The target was a RidA family protein from Pseudomonadota. Its site combined helical surface with neighbouring loops rich in aspartate. No experimental measurements were involved: all structures and binding outcomes were computational predictions.

Target sequence: MIKRHRKHRIMHGAVEHNGVLYVGGHAADDISLGMKEQTRQICGKLDKLLAELDSDKSRILSARIYLSDMTRKEEMNEAWLEWIDGDDLPSRATIGGVDLGDPRRLIEVVIIAAKA

Starting nanobody, numbered sequentially along the chain: QVQLQESGGGLVQAGGSLRLSCAASGQTSSIKGMGWFRQAPGKEREFVALIFLKLGTPYYADSVQGRFTISRDNAETTVYLQMNSLKPEDTAVYYCAAAVKHVGPRARFYDYWGQGTQVTVSS

Modelled complex:
């Protein structure tokens, strides 16, 4: 059974199938901030979404992290490692040089997570 | 191995405010999130608010959004619930809870619970 959560005009925020959540891209609310703080905002938004859907950050299976500027990757890593414990790190790919629409938007994150 | 102690409950008139505290002791480094649940007589225990301890992100039940604020003091592993604009329907025993793995609005995921503190809102 496919379940669809958080309907928007052109997508759902999360789609669920066989106990797996396919989560749409997340960006920070305040894109005037630096990479570390934009990453923290995304992590907080994911905390809430996962909790609402009976999951948590230790159940993230895969993360795709898109950066406008790869030279700022270590700032992102600092916030990421602050958020997720080392034993719970998901598989991850970081892709840089991405046009995220607004030049102030430094990062967007797409995850797949298992439900509890 | 984690003990939770609530305080700050009491009697207040409708429209008033109360601040609840929950102090955690013991093996507190394992706690990932803390929250508040409440139970009115004859009703099931319901979610009120939670806070993710790593980032301090709050999450609220719809019934209290905009009126209640959850916050924390990382130095003491203490969580607070500021309750403003109280209504008679907020009358309940309020329970603090802590989760070591899954943090969310469902009571079944919380590993430790306090004994509760009574909040009574008179009309």
């Amino acid at each position: 059974m496919i379940k669809r959560h958080r309907k928007h005009r052109i997508m759902h925020g999360a789609v669920e199938h066989n106990g797996v959540l396919y989560v749409g891209g997340h960006a920070a609310d305040d894109i005037s901030l630096g990479m570390k703080e934009q990453t923290r905002q995304i992590c907080g938004k994911l905390d809430k979404l996962l909790a609402e859907l009976d999951s948590d950050k230790s159940r993230i299976l895969s993360a795709r992290i898109y950066l406008s500027d790869m030279t700022r990757k270590e700032e992102m890593n600092e916030a990421w490692l602050e958020w997720i414990d080392g034993d719970d790190l998901p598989s991850r790919a970081t892709i840089g040089g991405v046009d995220l629409g607004d030049p102030r938007r430094l990062i967007e994150v797409v995850i797949i997570a298992a439900k509890a | 191995q984690v003990q939770l102690q609530e305080s700050g409950g009491g009697l207040v008139q409708a429209g008033g405010s109360l601040r609840l505290s929950c102090a955690a002791s013991g093996q507190t480094s394992s706690i990932k999130g803390m929250g508040w649940f409440r139970q009115a007589p004859g009703k099931e225990r319901e979610f009120v608010a939670l806070i993710f301890l790593k980032l301090g992100t709050p999450y609220y039940a719809d019934s209290v959004q905009g009126r209640f604020t959850i916050s924390r003091d990382n130095a003491e592993t203490t969580v607070y619930l500021q309750m403003n604009s109280l209504k008679p329907e907020d009358t309940a025993v309020y329970y603090c809870a802590a989760a070591v793995k899954h943090v969310g609005p469902r009571a079944r995921f919380y590993d430790y619970w306090g004994q509760g503190t009574q909040v009574t809102v008179s009309s």

The binder's CDR2 lay across the helical surface, around target C43, D47, K48, A51 and W83, while CDR3 reached target A51, the D54 to D56 loop and A116. Binder K32 and K54 formed salt bridges with target D85. Each candidate was one substitution in the incumbent, the best design up to that point.

R108Q replaced a CDR3 arginine that only grazed target D54. With it, the binder likely ranked alongside the incumbent, which stayed in place. The glutamine made no lasting contact, suggesting that this charge had contributed little.

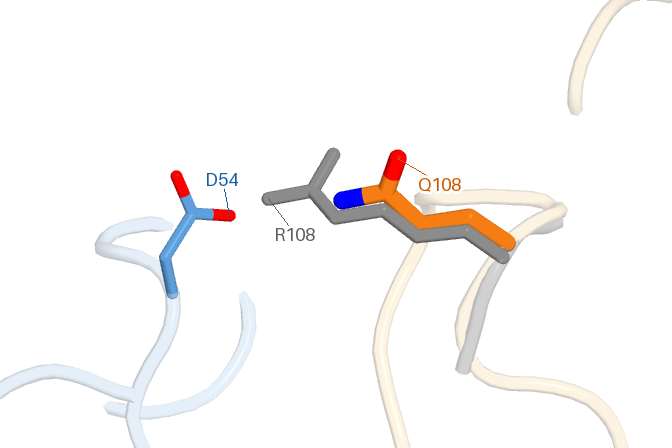
R108Q near target D54, with the old side chain in gray, the new one in orange and the target in blue. Only one of the repeated predictions is pictured each time, with dashes for its possible hydrogen bonds; a bond that most other predictions lack is treated as absent in the text.

F109Y added a hydroxyl to the CDR3 ring resting on target A116. In silico, affinity declined relative to the incumbent. The tyrosine hydrogen-bonded to target D54 instead, apparently a poor exchange for the nonpolar contact.

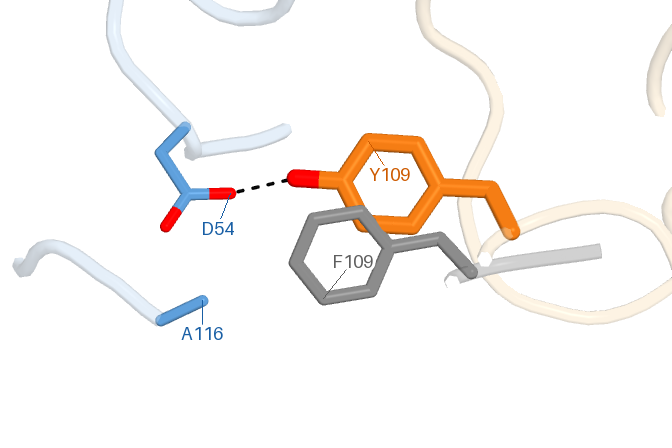
F109Y with target D54 and A116.

L55K put a charge in place of the CDR2 leucine lying against target C43 and W83. It left a far weaker predicted binder. No reliable bound arrangement emerged, plausibly because burying an ammonium group on that hydrophobic patch was costly.

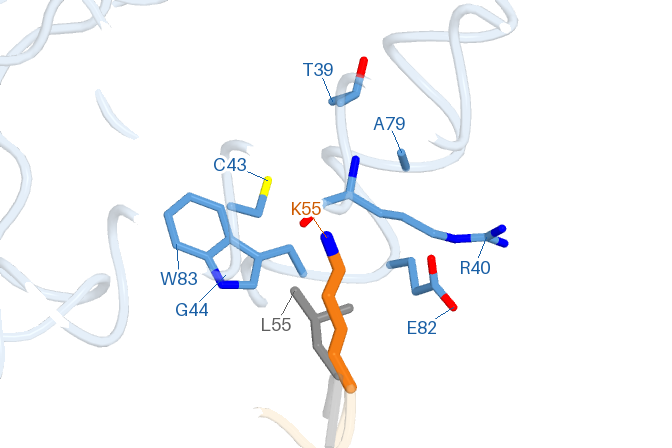
L55K overlaid on the incumbent's pose, near target C43 and W83.

F52I swapped the CDR2 ring covering target D47, K48 and A51 for a branched aliphatic chain. The binder likely ranked far below the incumbent. It could not be placed with confidence; isoleucine may have lacked the breadth to cover this helix face.

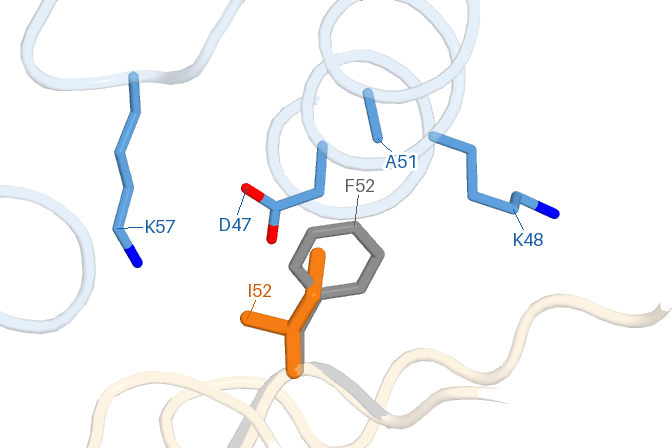
F52I overlaid on the incumbent's pose, with target D47, K48, A51 and K57.

F52Y kept the ring over target D47, K48 and A51 and added a hydroxyl. Computed affinity fell far below the incumbent's. The binding geometry was again uncertain, perhaps because the hydroxyl had neither room nor a partner.

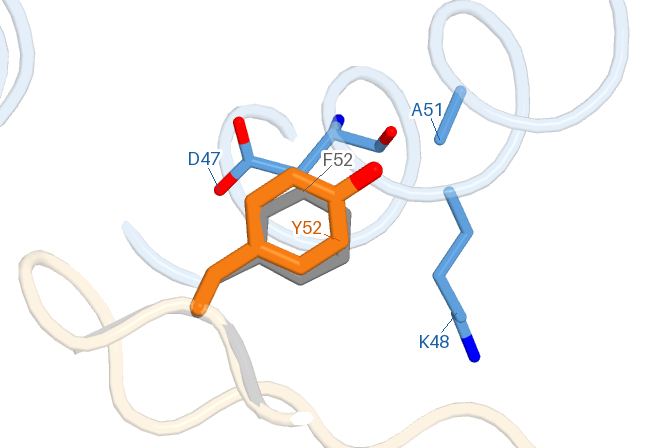
F52Y overlaid on the incumbent's pose, with target D47, K48 and A51.

F52M offered the same target residues a flexible thioether in place of the ring. It left a much weaker predicted binder, with no dependable placement. Together, the substitutions here suggested that hydrophobicity was insufficient without phenylalanine's shape.

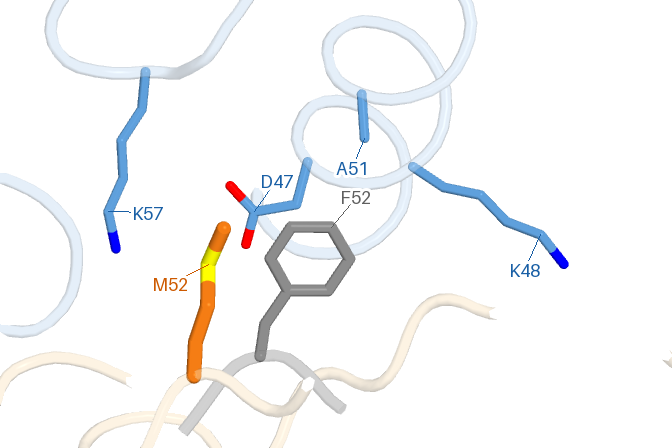
F52M with target D47, K48, A51 and K57.

R106Y replaced the CDR3 arginine that lay against target D54 and formed a salt bridge with it. The candidate likely ranked far below the incumbent. Tyrosine still touched D54 and hydrogen-bonded to the target E52 backbone, while binder K32 and R108 gained salt bridges to target D88 and D54, respectively. These apparently could not replace a positive charge at position 106.

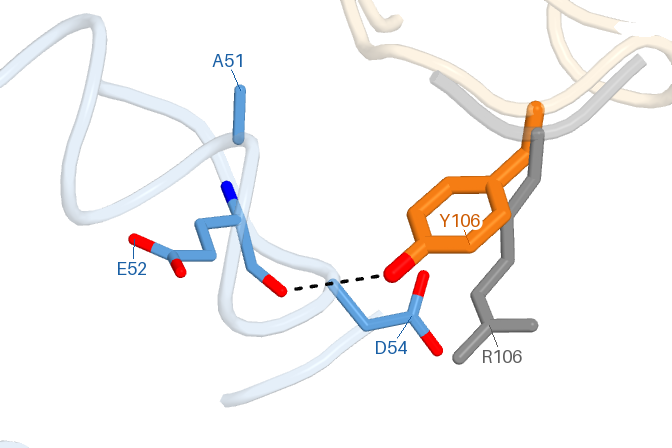
R106Y with target A51, E52 and D54.

P105L exchanged a CDR3 proline touching target A51 for leucine. In silico, affinity improved, and this candidate became the incumbent. Leucine spanned target A51 and E52, probably covering the helix more fully. Binder K32 gained a salt bridge to target D88, and binder Y59 and H102 gained hydrogen bonds to target E52 and S58, respectively, although binder T57 left target G44.

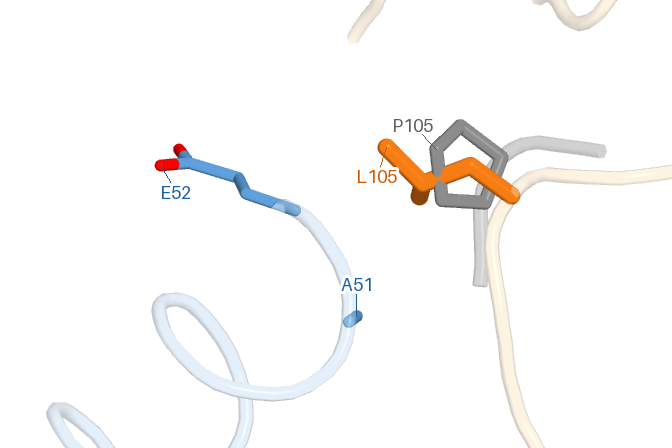
P105L with target A51 and E52.

K54Y removed the CDR2 lysine paired with target D85. It left a weaker predicted binder than the P105L incumbent. Tyrosine settled on target C43, E82 and W83 and hydrogen-bonded to the target A79 backbone, while binder L55 moved from C43 and W83 to target R40. That displacement, with the loss of salt bridges to target D85 and D88, probably outweighed the gains.

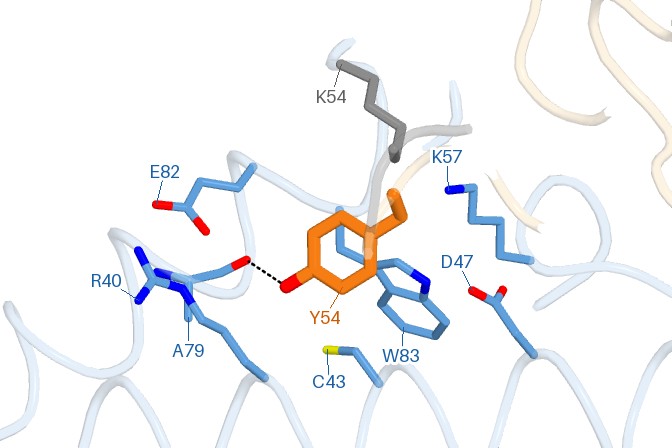
K54Y with target R40, C43, A79, E82 and W83.

A107E introduced an acid at a CDR3 position with no persistent target contact. The binder likely ranked alongside the incumbent, and the substitution was not kept. Glutamate found no partner either, which may explain the tolerance, though binder L105 lost contact with target E52.

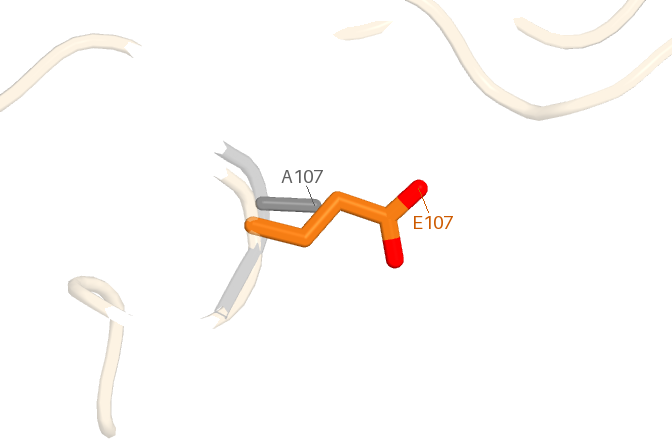
A107E, with no target residue close enough to draw.

R106K changed the cation paired with target D54. Modelled affinity was on par with the incumbent, which kept its arginine. Lysine preserved both the packing and the salt bridge, although binder H102 lost its hydrogen bond to target S58. Charge seemed to matter more than the group carrying it.

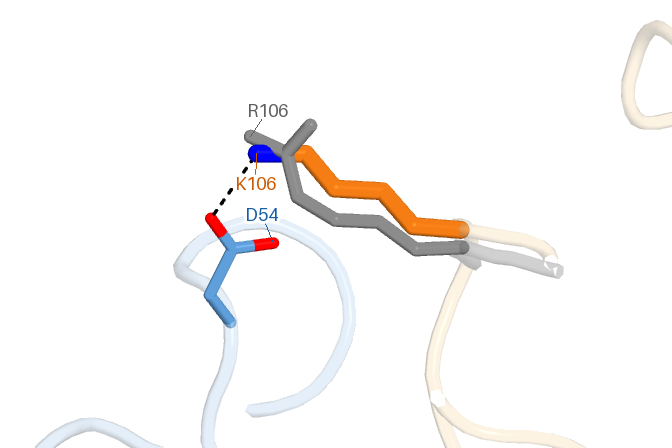
R106K with target D54.

H102I replaced a CDR3 histidine that hydrogen-bonded to target D56, S58 and R59 and leaned on D56 and R59. It left a stronger predicted binder, making P105L+H102I the incumbent. Isoleucine gave up those hydrogen bonds but kept the packing and extended it to target A116. The binder's V103 backbone now hydrogen-bonded to target D56, and binder F109 reached target D54. A nonpolar side chain may have seated the whole loop more snugly.

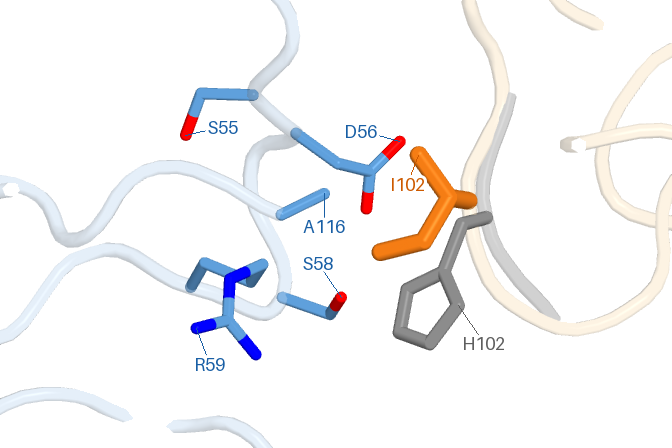
H102I with target D56, S58, R59 and A116.

L105A trimmed the leucine spanning target A51 and E52 to a methyl group. With it, the binder likely ranked below the new incumbent. Alanine only brushed A51. Binder Y59 gained contact with target A51 but lost its hydrogen bond to target E52, and binder F52 left A51, suggesting that leucine also supported its neighbours.

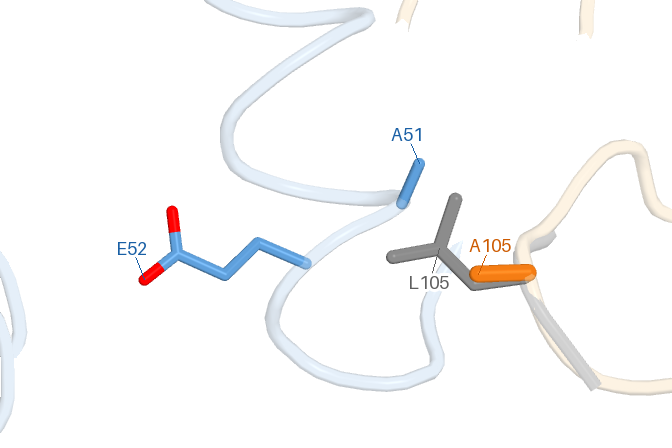
L105A with target A51 and E52.

R106K, now in the P105L+H102I background, again replaced the arginine paired with target D54. In silico, affinity matched that of the incumbent, which was retained. Lysine made the same contacts, consistent with a need for positive charge.

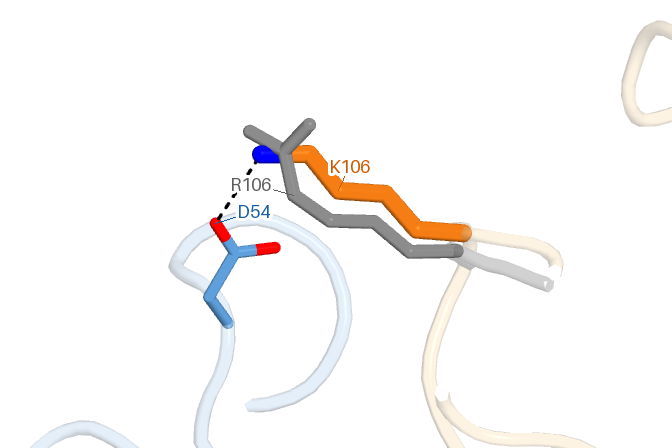
R106K beside target D54.

L105Y put an aromatic ring where leucine met target A51 and E52. It left a far weaker predicted binder. No convincing complex formed in the model, possibly because the ring was too bulky for the space beside the helix.

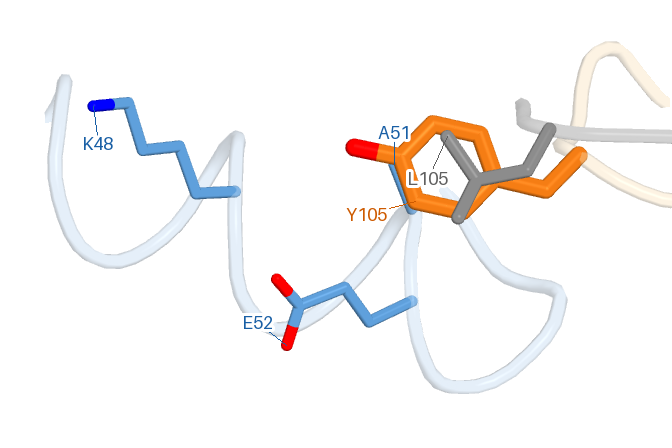
L105Y with target K48, A51 and E52.

L105G removed the side chain touching target A51 and E52 altogether. The binder likely ranked far below the incumbent, and its placement was unresolved. Glycine probably both sacrificed packing and loosened CDR3, which would fit the milder predicted loss with alanine.

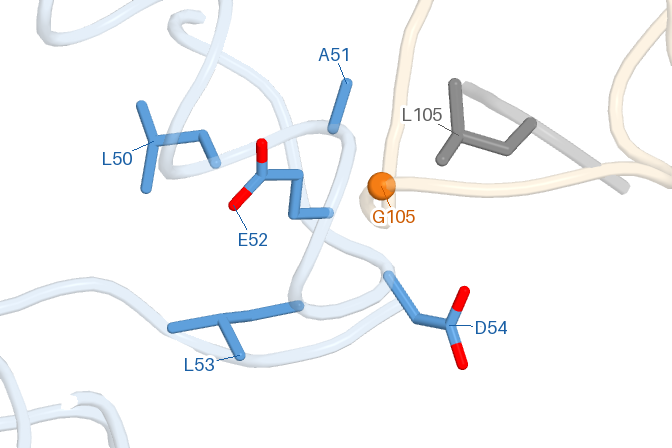
L105G overlaid on the incumbent's pose, with target L50 through D54.

F109K replaced the CDR3 ring that by then touched target D54 and A116. Computed affinity dropped steeply relative to the incumbent. Lysine formed a salt bridge with D54 but left A116; binder I102 lost target R59 and A116, and binder K32 lost target D88. As with tyrosine, a polar link apparently could not stand in for nonpolar packing.

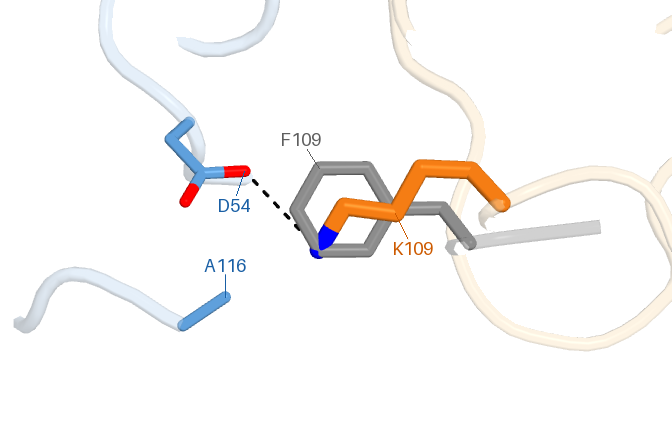
F109K with target D54 and A116.

L55M substituted a longer, unbranched chain for the CDR2 leucine on target C43 and W83. It left a weaker predicted binder. Methionine kept W83 but traded C43 for target R40, while binder K54 gained target E82 and binder F52 lost target A51. Leucine's compact branching probably fitted the patch better.

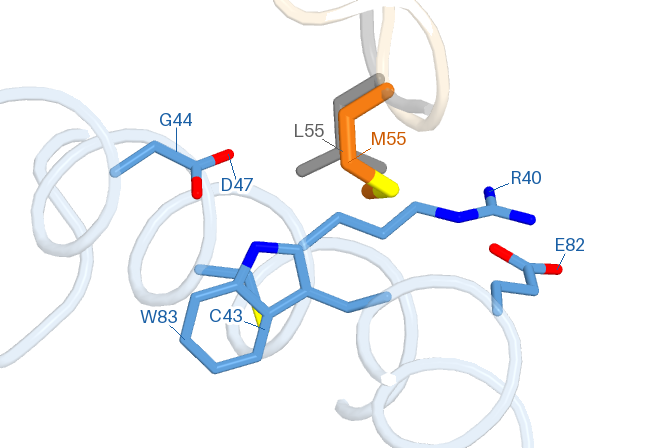
L55M with target R40, C43, E82 and W83.

L55Y replaced the same leucine on target C43 and W83 with a phenol ring. The binder likely ranked far below the incumbent. Tyrosine retained both contacts, added target R40 and hydrogen-bonded to the target A79 backbone, so the contacts alone did not explain the decline.

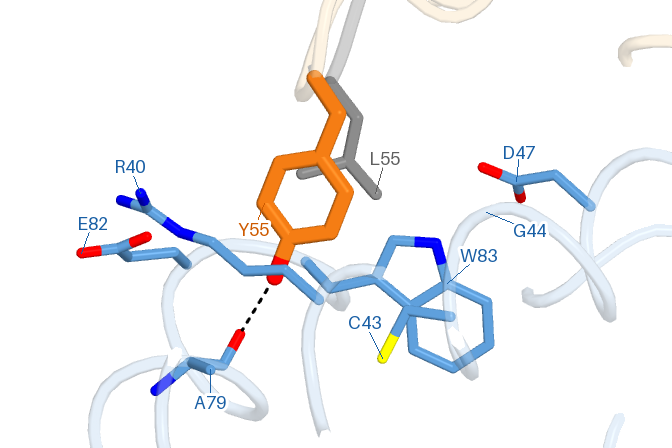
L55Y with target R40, C43, A79 and W83.

The best design overall was P105L+H102I, predicted to bind far better than the starting nanobody, with a confidently modelled interface.

Final sequence: QVQLQESGGGLVQAGGSLRLSCAASGQTSSIKGMGWFRQAPGKEREFVALIFLKLGTPYYADSVQGRFTISRDNAETTVYLQMNSLKPEDTAVYYCAAAVKIVGLRARFYDYWGQGTQVTVSS

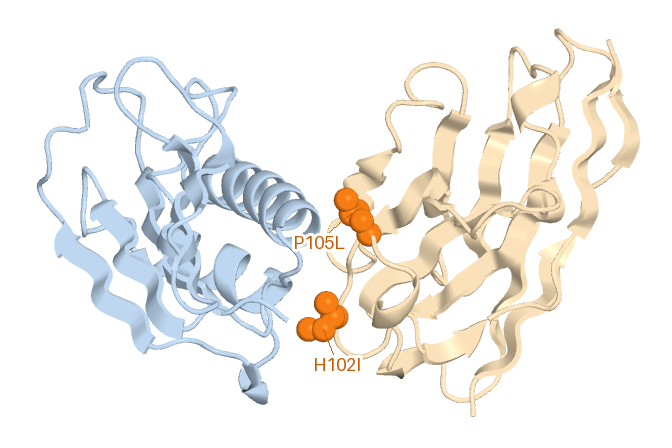
The final complex, with the target in pale blue, the binder in pale orange and the P105L+H102I side chains as orange spheres.

Against this acidic site, the predictions favored closely fitted nonpolar side chains supported by positive charges. On the helices, they favored binder F52 on target D47 and A51, binder L55 on target C43 and W83, and binder L105 on target A51 and E52. On the loops, they favored binder I102 and F109 around target A116, with either arginine or lysine at binder position 106 facing target D54. The best model also paired binder K32 and K54 with target D88 and D85, and hydrogen-bonded binder Y59 to target E52, though positions 32 and 59 were never varied.

Binder positions 107 and 108 tolerated the substitutions tried. The predictions argued against reshaping F52 or L55, putting a tiny or aromatic residue at 105, replacing the cations at 54 or 106 with tyrosine, and trading the nonpolar contact at 109 for a hydrogen bond or salt bridge.